# Antibody swaps against a putative pterin-4-alpha-carbinolamine dehydratase

An arginine on a beta strand, flanked by a second arginine and an aspartate, marked this site on a putative pterin-4-alpha-carbinolamine dehydratase from Pseudomonadota. The binder was an antibody Fv, numbered sequentially along each chain. All structures and binding outcomes here came from computation, and none was measured.

Target sequence: MLELLSTDARAALAASGWAPTAGRDAIRKRYQFADFNAAFSFMTRVALKAELMNHHPEWSNSWNVVDITLSTHDANGLTSHDETLAHFIDKAARIAN

Starting heavy and light chains: VH: QVQLVQSGAEVQKPGASVKVSCKASGYTFTDNDMNWVRQATGQGLEWMGWMNPKSGETGYAQKFQGRVTLTRNTSISTAYMELTSLRSEDTAVYYCATWVRSEEDPDREDLYWGQGTLVTVSS VL: DIQLTQSPSSLSASVGDSVTITCRASQGVGWGLAWYQQRPGKVPEVLIYAVTIRQSGVPSRFSGSGSGTDFTLTISSLQPEDVATYYCQKDSKYSKTFGQGTRLEIK

A model of the two together, with the target as the first chain:
Amino acid sequence: MLELLSTDARAALAASGWAPTAGRDAIRKRYQFADFNAAFSFMTRVALKAELMNHHPEWSNSWNVVDITLSTHDANGLTSHDETLAHFIDKAARIAN
Amino acid sequence: QVQLVQSGAEVQKPGASVKVSCKASGYTFTDNDMNWVRQATGQGLEWMGWMNPKSGETGYAQKFQGRVTLTRNTSISTAYMELTSLRSEDTAVYYCATWVRSEEDPDREDLYWGQGTLVTVSS
Amino acid sequence: DIQLTQSPSSLSASVGDSVTITCRASQGVGWGLAWYQQRPGKVPEVLIYAVTIRQSGVPSRFSGSGSGTDFTLTISSLQPEDVATYYCQKDSKYSKTFGQGTRLEIK
Repeated sequence: MLELLSTDARAALAASGWAPTAGRDAIRKRYQFADFNAAFSFMTRVALKAELMNHHPEWSNSWNVVDITLSTHDANGLTSHDETLAHFIDKAARIAN
Repeated sequence: QVQLVQSGAEVQKPGASVKVSCKASGYTFTDNDMNWVRQATGQGLEWMGWMNPKSGETGYAQKFQGRVTLTRNTSISTAYMELTSLRSEDTAVYYCATWVRSEEDPDREDLYWGQGTLVTVSS
Repeated sequence: DIQLTQSPSSLSASVGDSVTITCRASQGVGWGLAWYQQRPGKVPEVLIYAVTIRQSGVPSRFSGSGSGTDFTLTISSLQPEDVATYYCQKDSKYSKTFGQGTRLEIK
């Protein structure tokens, strides 16, 4: 069973712009791109990583905006899987813009 | 304007069942889990369970497992809580509640409650 | 189910005082911890969610802190309208247990 993230790991995610959510132990971040092609390309890259990890985001897209929420279902909170995917997503977002 | 409107007060006898409705408006009903909470007079809050309106998936607090059923009708944006095998200690105000993402700050959530439904169980 | 224990069960304080209410969880809850205020005759309202985030419209005199299993709600510069019962809640998708409550009165 994966352990929930430490206080230090959570602070690092918050410093990177990932905000806690209401209603459960999860984090959320919104990304804005130049256009739909950039947003979809970003999502495609994230989807491939998520499938490789077998750890998938909850997300939505509206034109050039992507909203992403991360949490680990089986742990009922944030784990190292969320941390790893969050870091990848931020890197992918920098490349797409 | 987000609003949750519950059905009216109920009086029931021990052993009976009650079904409370909660009609949602002002947001997309299927986007947010509906929670049910009760409070006996002068007592604390008790969470009963959650229901996902899109899928119909539910989860119940162990205290209510086997006696509570949470359902919905998405065509009229209404959630339901049914409690069976009623006892006198089930006398309480029953609330529906949901988190809805703030329009002013998308990184924040606001919690909305129904007005409450008094269910009285007496012989 | 996770158990939440609040301390104290009740307290009485004067306008202008700073008070603290603690909540201890039987196991870690991450950021899944909220604080509620219920004024007499009213529905409960959330004050703080995700341990530290004030709900929209909540005065800055309310603050939340803590981590792991130990959490605190602090009310600085107590006002007459703060008379209420305060609850902590484990706030996760699959379980939303409330603490037993702390009744606050003004002297």

That arginine, target Arg28, initially met Arg101 and Glu109 of heavy CDR3. The nearby target loop from Ala19 to Asp25 lay against both chains, while light Trp31 rested among target Arg10, Pro20, Ile27 and Leu78. Each trial began from the best design so far and was compared with it.

## Trial 1: heavy Arg101 to Trp

Predicted affinity fell with this swap. Heavy Arg101 had formed a salt bridge with target Asp67 and leaned against Arg28, despite the positive charges of Arg28 and Arg30. The tryptophan variant could not be placed confidently, suggesting that a bulky, neutral ring was a poor substitute for that bridge. The starting design stayed.

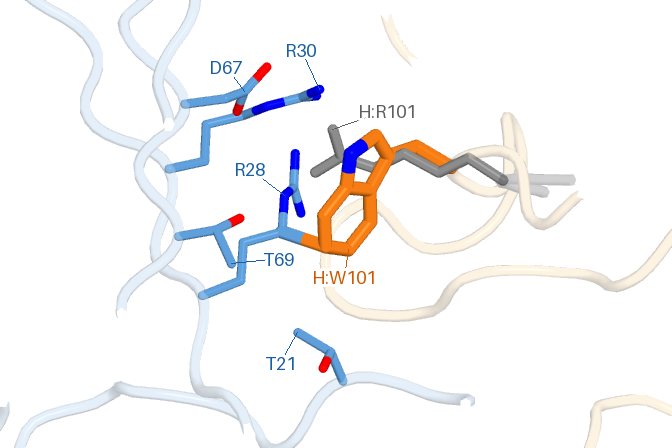
Heavy Arg101 to Trp, with the old side chain gray, the new one orange, and target residues including Arg28, Arg30 and Asp67 blue. Throughout, dashed lines are the polar contacts of just the one model drawn; the discussion ignores those that don't recur across predictions.

## Trial 2: light Asp91 to Leu

Predicted affinity rose, and the swap was kept. In light CDR3, Asp91 had hydrogen bonded to the backbone of target Gly23 and, through its own backbone, to Arg24. Leucine retained only packing against Gly23. Elsewhere, heavy Asp107 reached target Ala19 and heavy Trp99 left Gly23. These contacts did not readily explain the gain.

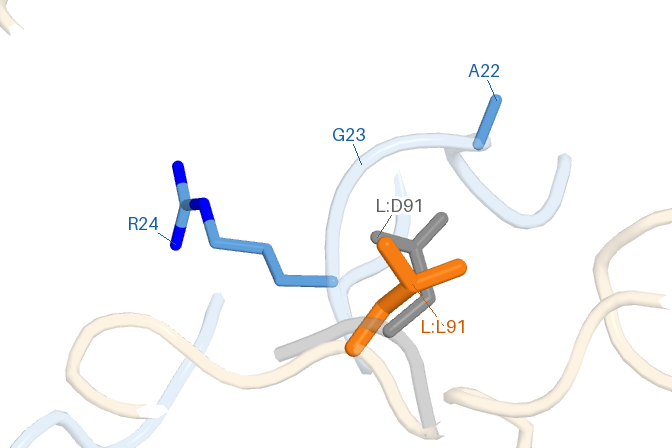
Light Asp91 to Leu beside target Ala22, Gly23 and Arg24.

## Trial 3: light Gly30 to Ala, Trp31 to Ser, Ser92 to Ala and Tyr94 to Asn

Predicted affinity was far lower, and the set was dropped. No reliable pose emerged. Serine could hardly fill the space that light Trp31 of CDR1 had occupied among target Arg10, Pro20, Ile27 and Leu78. That was a plausible cause, although the other swaps may have contributed.

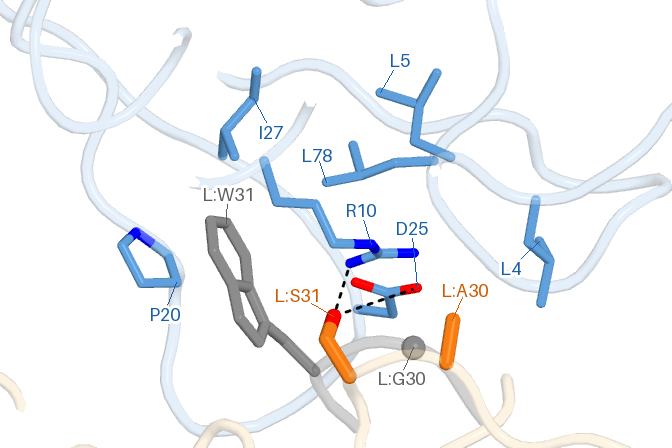
Light Trp31 to Ser and Gly30 to Ala near target Arg10, Pro20, Asp25, Ile27 and Leu78.

## Trial 4: heavy Asp107 to Asn and Leu111 to Met

The pair was predicted to be beneficial and was carried forward. Heavy Asn107 lay against target Ala19 as the aspartate had, now without a charge, while heavy position 111 made no lasting target contact in either form. The contacts left the improvement unexplained, and neither swap could be credited alone.

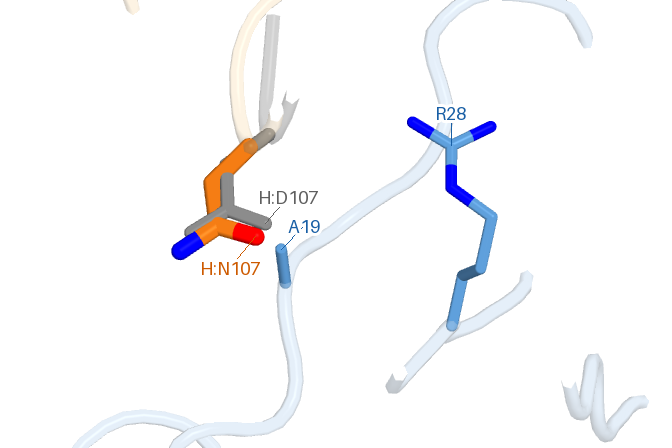
Heavy Asp107 to Asn near target Ala19 and Arg28.

## Trial 5: heavy Glu109 to Asp

This swap was predicted to be neutral and was not retained. The shorter acid preserved the salt bridge to target Arg28, the packing against Ala22 and the hydrogen bond to the Ala22 backbone. Either length apparently delivered the negative charge where it was useful.

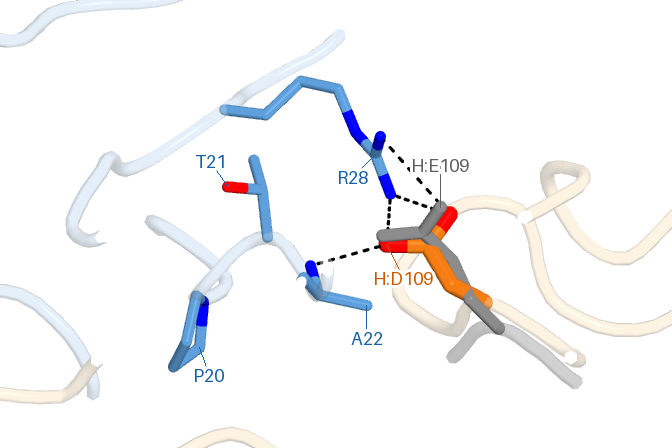
Heavy Glu109 to Asp beside target Ala22 and Arg28.

## Trial 6: light Gly32 to Glu, Tyr49 to Pro, Ser92 to Val and Lys93 to Asp

Predicted affinity fell steeply, so the set was discarded. The variant's placement was uncertain. Proline removed the light framework ring that had covered target Thr21 and Ala22, and light Glu32 put an acid where glycine had skirted target Asp25. Lost packing and charge repulsion were both possible causes.

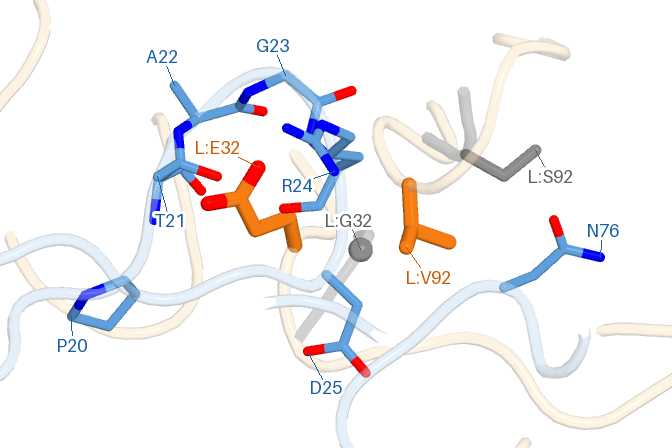
Light Gly32 to Glu and Ser92 to Val, laid onto the earlier design's pose near target Arg24, Asp25 and Asn76.

## Trial 7: heavy Arg101 to Tyr; light Gly28 to Glu, Ala50 to Leu and Leu91 to Ser

Together these were predicted to be strongly deleterious, and none was kept. Heavy Tyr101 lacked the charge to pair with target Asp67, and light Leu50 added bulk where alanine had fitted against target Pro20. Without a dependable pose, the cause remained open.

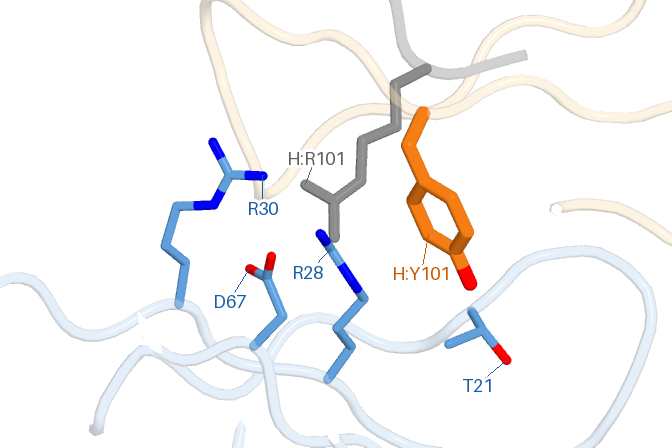
Heavy Arg101 to Tyr near target Arg28, Arg30 and Asp67.

## Trial 8: light Gly30 to Ser and Tyr94 to Asp

Predicted affinity was much lower, and the best design so far stood. Light Ser30 gained a hydrogen bond to target Asp25, but neighboring light Trp31 lost its backbone bond to that residue. Light Ser92 also left target Asn76, which light Asp94 only grazed. The new bond apparently did not offset the other changes.

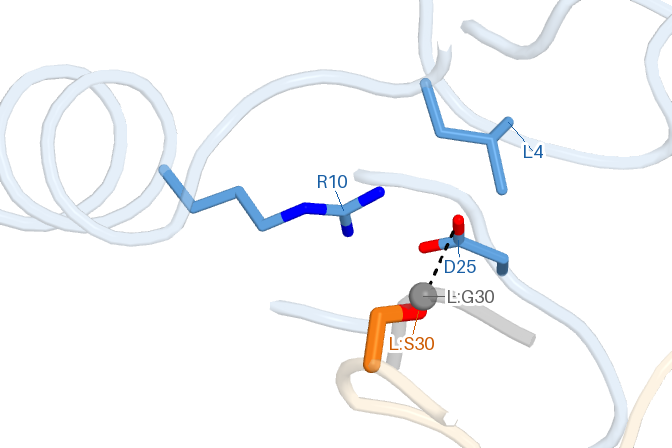
Light Gly30 to Ser near target Leu4, Arg10 and Asp25.

## Trial 9: heavy Arg101 to Leu and Glu109 to Phe

Predicted affinity fell sharply, and both swaps were rejected. Hydrophobic side chains replaced the salt-bridge partners of target Asp67 and Arg28, and the model found no convincing pose. Nonpolar bulk probably suited this charged patch poorly.

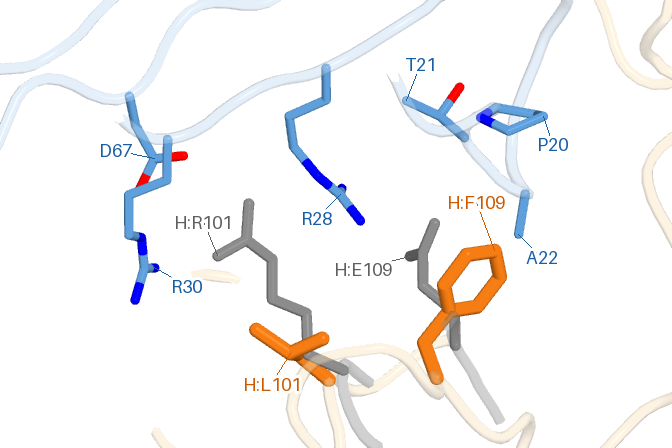
Heavy Arg101 to Leu and Glu109 to Phe, laid onto the earlier design's pose near target Ala22, Arg28 and Asp67.

## Trial 10: heavy Arg101 to Leu and Asn107 to Tyr; light Ser92 to Asn and Lys93 to Arg

The combination had lower predicted affinity and was set aside. Heavy Tyr107 added a hydrogen bond to the backbone of target Arg30, heavy Pro106 bonded to Arg28, and light Arg93 bonded to His73 and Asn76. Heavy Leu101, however, only brushed Arg28 and could not bridge to Asp67, a loss that may have outweighed those additions.

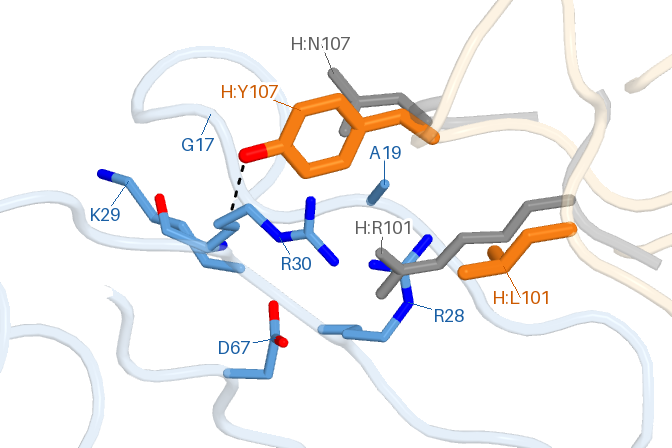
Heavy Asn107 to Tyr and Arg101 to Leu near target Ala19, Arg28, Arg30 and Asp67.

## Trial 11: light Gly30 to Ser

Alone, this swap was predicted to be strongly deleterious, and it was not kept. Glycine had made only glancing contact with target Leu4, Arg10 and Asp25, and the serine variant had no trustworthy pose. In this background, a side chain may have disturbed the loop carrying light Trp31.

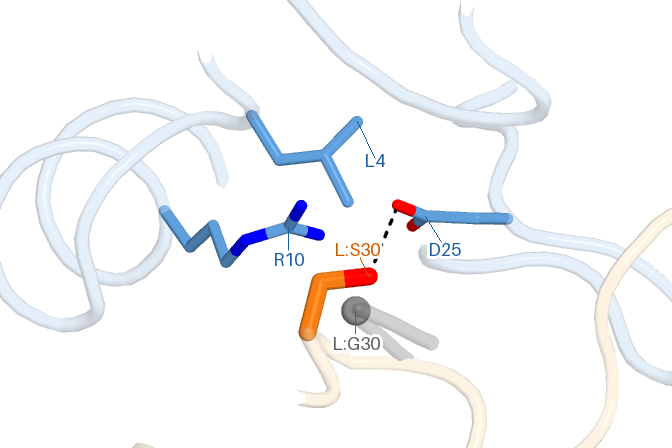
Light Gly30 to Ser with target Leu4, Arg10 and Asp25.

## Trial 12: heavy Arg101 to Lys and Asn107 to Glu

Predicted affinity was lower, and the pair was dropped. Heavy Glu107 and Pro106 gained backbone hydrogen bonds to target Arg28. Lysine remained near the positive Arg28 and Arg30 but lost both the Asp67 salt bridge and the packing against Arg28. Arginine's longer reach and flat tip may therefore have mattered as well as its charge.

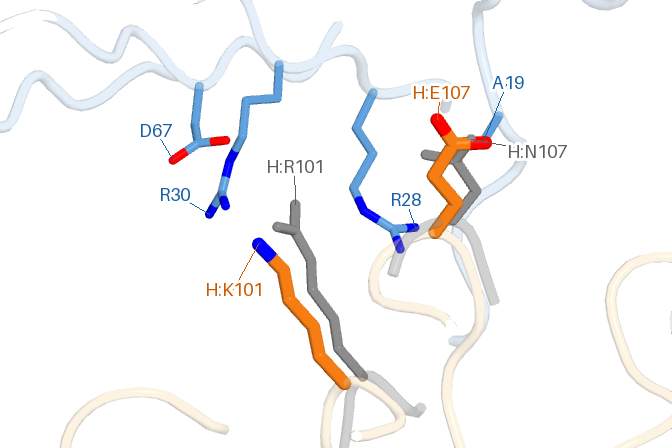
Heavy Arg101 to Lys and Asn107 to Glu near target Ala19, Arg28, Arg30 and Asp67.

## Trial 13: light Ser92 to Glu

Predicted affinity held roughly steady, so serine stayed. Glutamate kept the contact with target Asn76 and added a hydrogen bond to it. Such a bond may do little more than replace one to water.

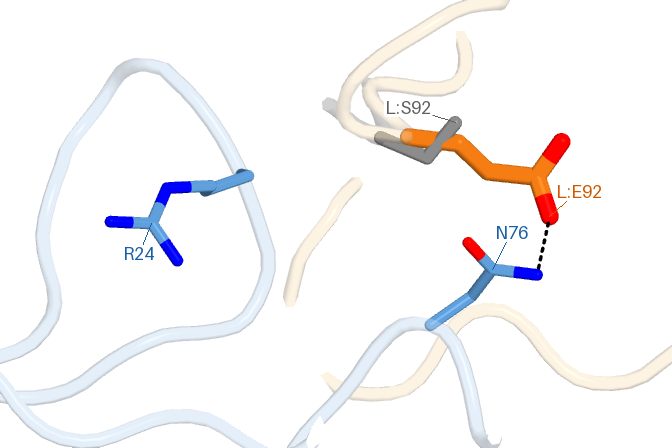
Light Ser92 to Glu beside target Arg24 and Asn76.

## Trial 14: heavy Glu109 to Asp; light Gly30 to Ser, Leu91 to Asp and Tyr94 to Asp

Predicted affinity was higher, and this became the best design so far. Heavy Asp109 kept the glutamate's contacts, and light Asp91 restored the hydrogen bond to the target Gly23 backbone. Heavy Pro106 gained a backbone bond to target Arg28 and contact with Arg30. As in trial 8, light Trp31 lost its bond to target Asp25 and light Ser92 slipped from Asn76.

None of these swaps had looked favorable in earlier comparisons. Their effects seemed to depend on one another, and the contacts did not single out a cause.

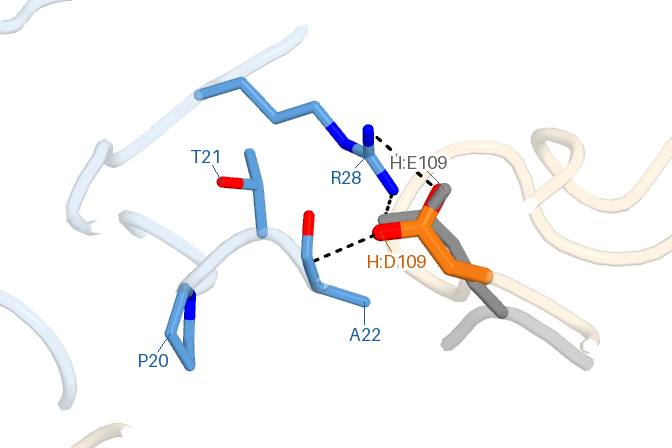
Heavy Glu109 to Asp with target Pro20, Thr21, Ala22 and Arg28.

## Trial 15: heavy Trp99 to Tyr and Asn107 to Trp

A large fall in predicted affinity ruled out this pair. Heavy Tyr99 still met target Ala22, and heavy Trp107 still met Ala19. Light Lys93 and Asp94 gained hydrogen bonds to target Gly23 and Asn76, respectively, but heavy Pro106 lost its bond to Arg28. The swaps may have shifted heavy CDR3 along the strand.

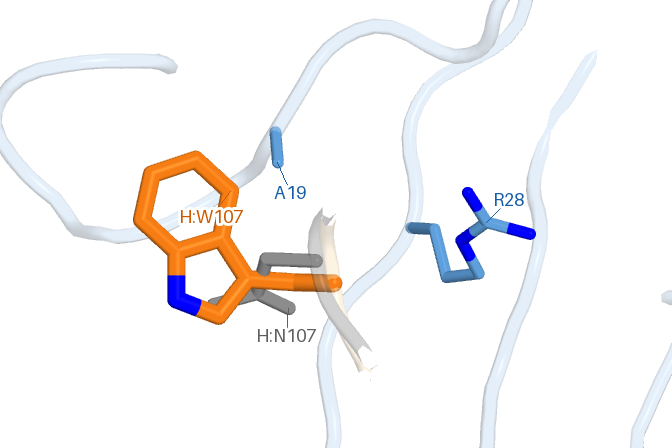
Heavy Asn107 to Trp near target Ala19 and Arg28.

## Trial 16: heavy Asn107 to Leu; light Tyr49 to Glu

Predicted affinity was far lower, and neither swap was adopted. The pose was unreliable. Glutamate put a charge where the light Tyr49 ring had covered the nonpolar target Ala22, which seemed a poor match, though heavy Leu107 could also have been responsible.

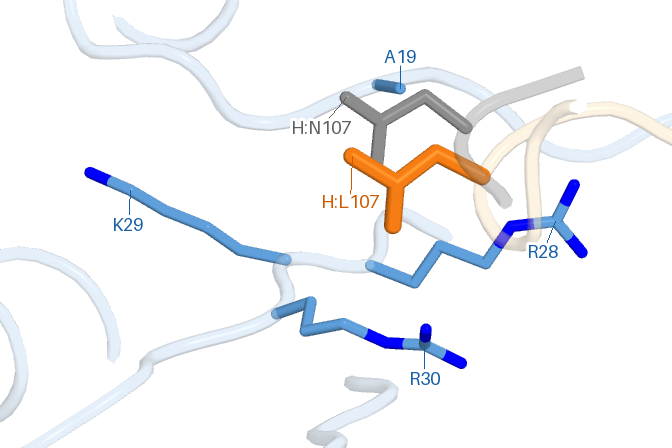
Heavy Asn107 to Leu, laid onto the earlier design's pose near target Ala19, Arg28 and Arg30.

## Trial 17: heavy Asp109 to Asn; light Ser30 to Thr

These swaps were predicted to be highly deleterious and were discarded. No secure placement was found. Asparagine resembled aspartate in shape but could not form the salt bridge to target Arg28, while threonine added a branch beside light Trp31. Either could have explained the loss.

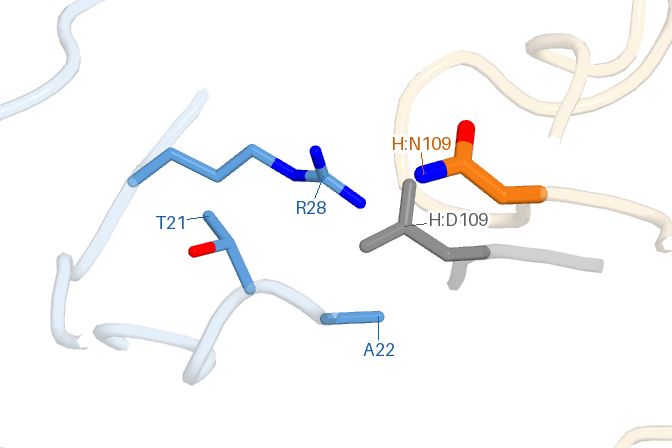
Heavy Asp109 to Asn, laid onto the earlier design's pose near target Ala22 and Arg28.

## Trial 18: heavy Asn52 to Asp and Asn107 to Asp; light Ser30 to Gly and Ser92 to Thr

The set was predicted to be neutral and was not carried forward. Heavy position 52 stayed off the interface, heavy Asp107 kept contact with target Ala19, and light Thr92 only skimmed the target. Light Trp31 and Asp91 regained backbone hydrogen bonds to target Asp25 and Arg24, respectively, without a net predicted benefit.

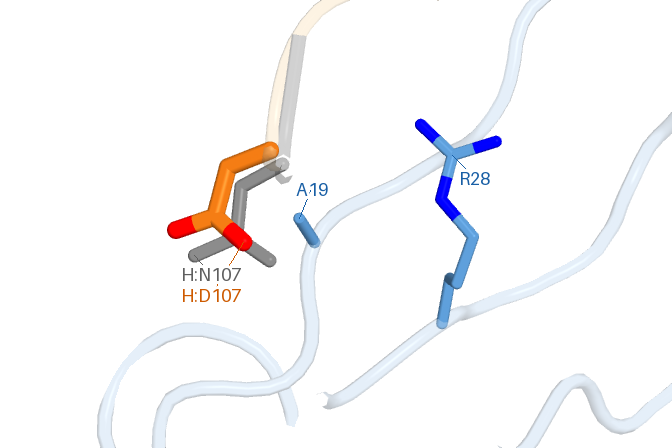
Heavy Asn107 to Asp near target Ala19 and Arg28.

## The final design

The design from trial 14 was the best overall, with a confidently modelled interface and far higher predicted affinity than the start. It carried heavy Asp107 to Asn, Glu109 to Asp and Leu111 to Met, plus light Gly30 to Ser and Tyr94 to Asp. Light position 91 had returned to aspartate.

Final heavy and light chains: VH: QVQLVQSGAEVQKPGASVKVSCKASGYTFTDNDMNWVRQATGQGLEWMGWMNPKSGETGYAQKFQGRVTLTRNTSISTAYMELTSLRSEDTAVYYCATWVRSEEDPNRDDMYWGQGTLVTVSS VL: DIQLTQSPSSLSASVGDSVTITCRASQGVSWGLAWYQQRPGKVPEVLIYAVTIRQSGVPSRFSGSGSGTDFTLTISSLQPEDVATYYCQKDSKDSKTFGQGTRLEIK

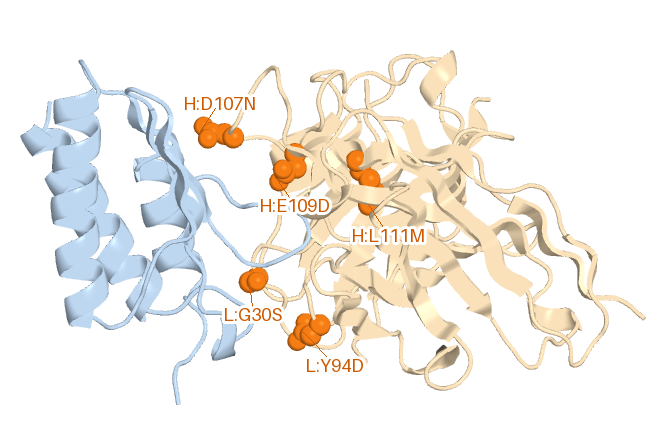
The whole final complex, with the target pale blue, the binder pale orange and side chains that differ from the start as orange spheres.

## What the predictions favored at this site

On the target's strands, the predictions favored paired charges: heavy Arg101 for Asp67, and either acid at heavy position 109 for Arg28. Every variant that replaced that arginine or removed that acid had lower predicted affinity, although only Arg101 to Trp was tested alone. Heavy Pro106 and Arg108 added backbone bonds to target Arg28. At heavy position 107, small polar Asn or Asp accompanied the better predictions.

Around the target loop, the favored design kept light Trp31 among Arg10, Pro20, Ile27 and Leu78, with light Tyr49 and heavy Trp99 over Ala22. Light Ala50 and Ile53 met target Pro20, while light Asp91 and Lys96 bonded to the Gly23 backbone. Light positions 30 and 91 appeared to depend on the surrounding sequence.

The predictions argued against hydrophobic replacements for the salt bridges, against removing the aromatic rings, and against giving up either for extra hydrogen bonds.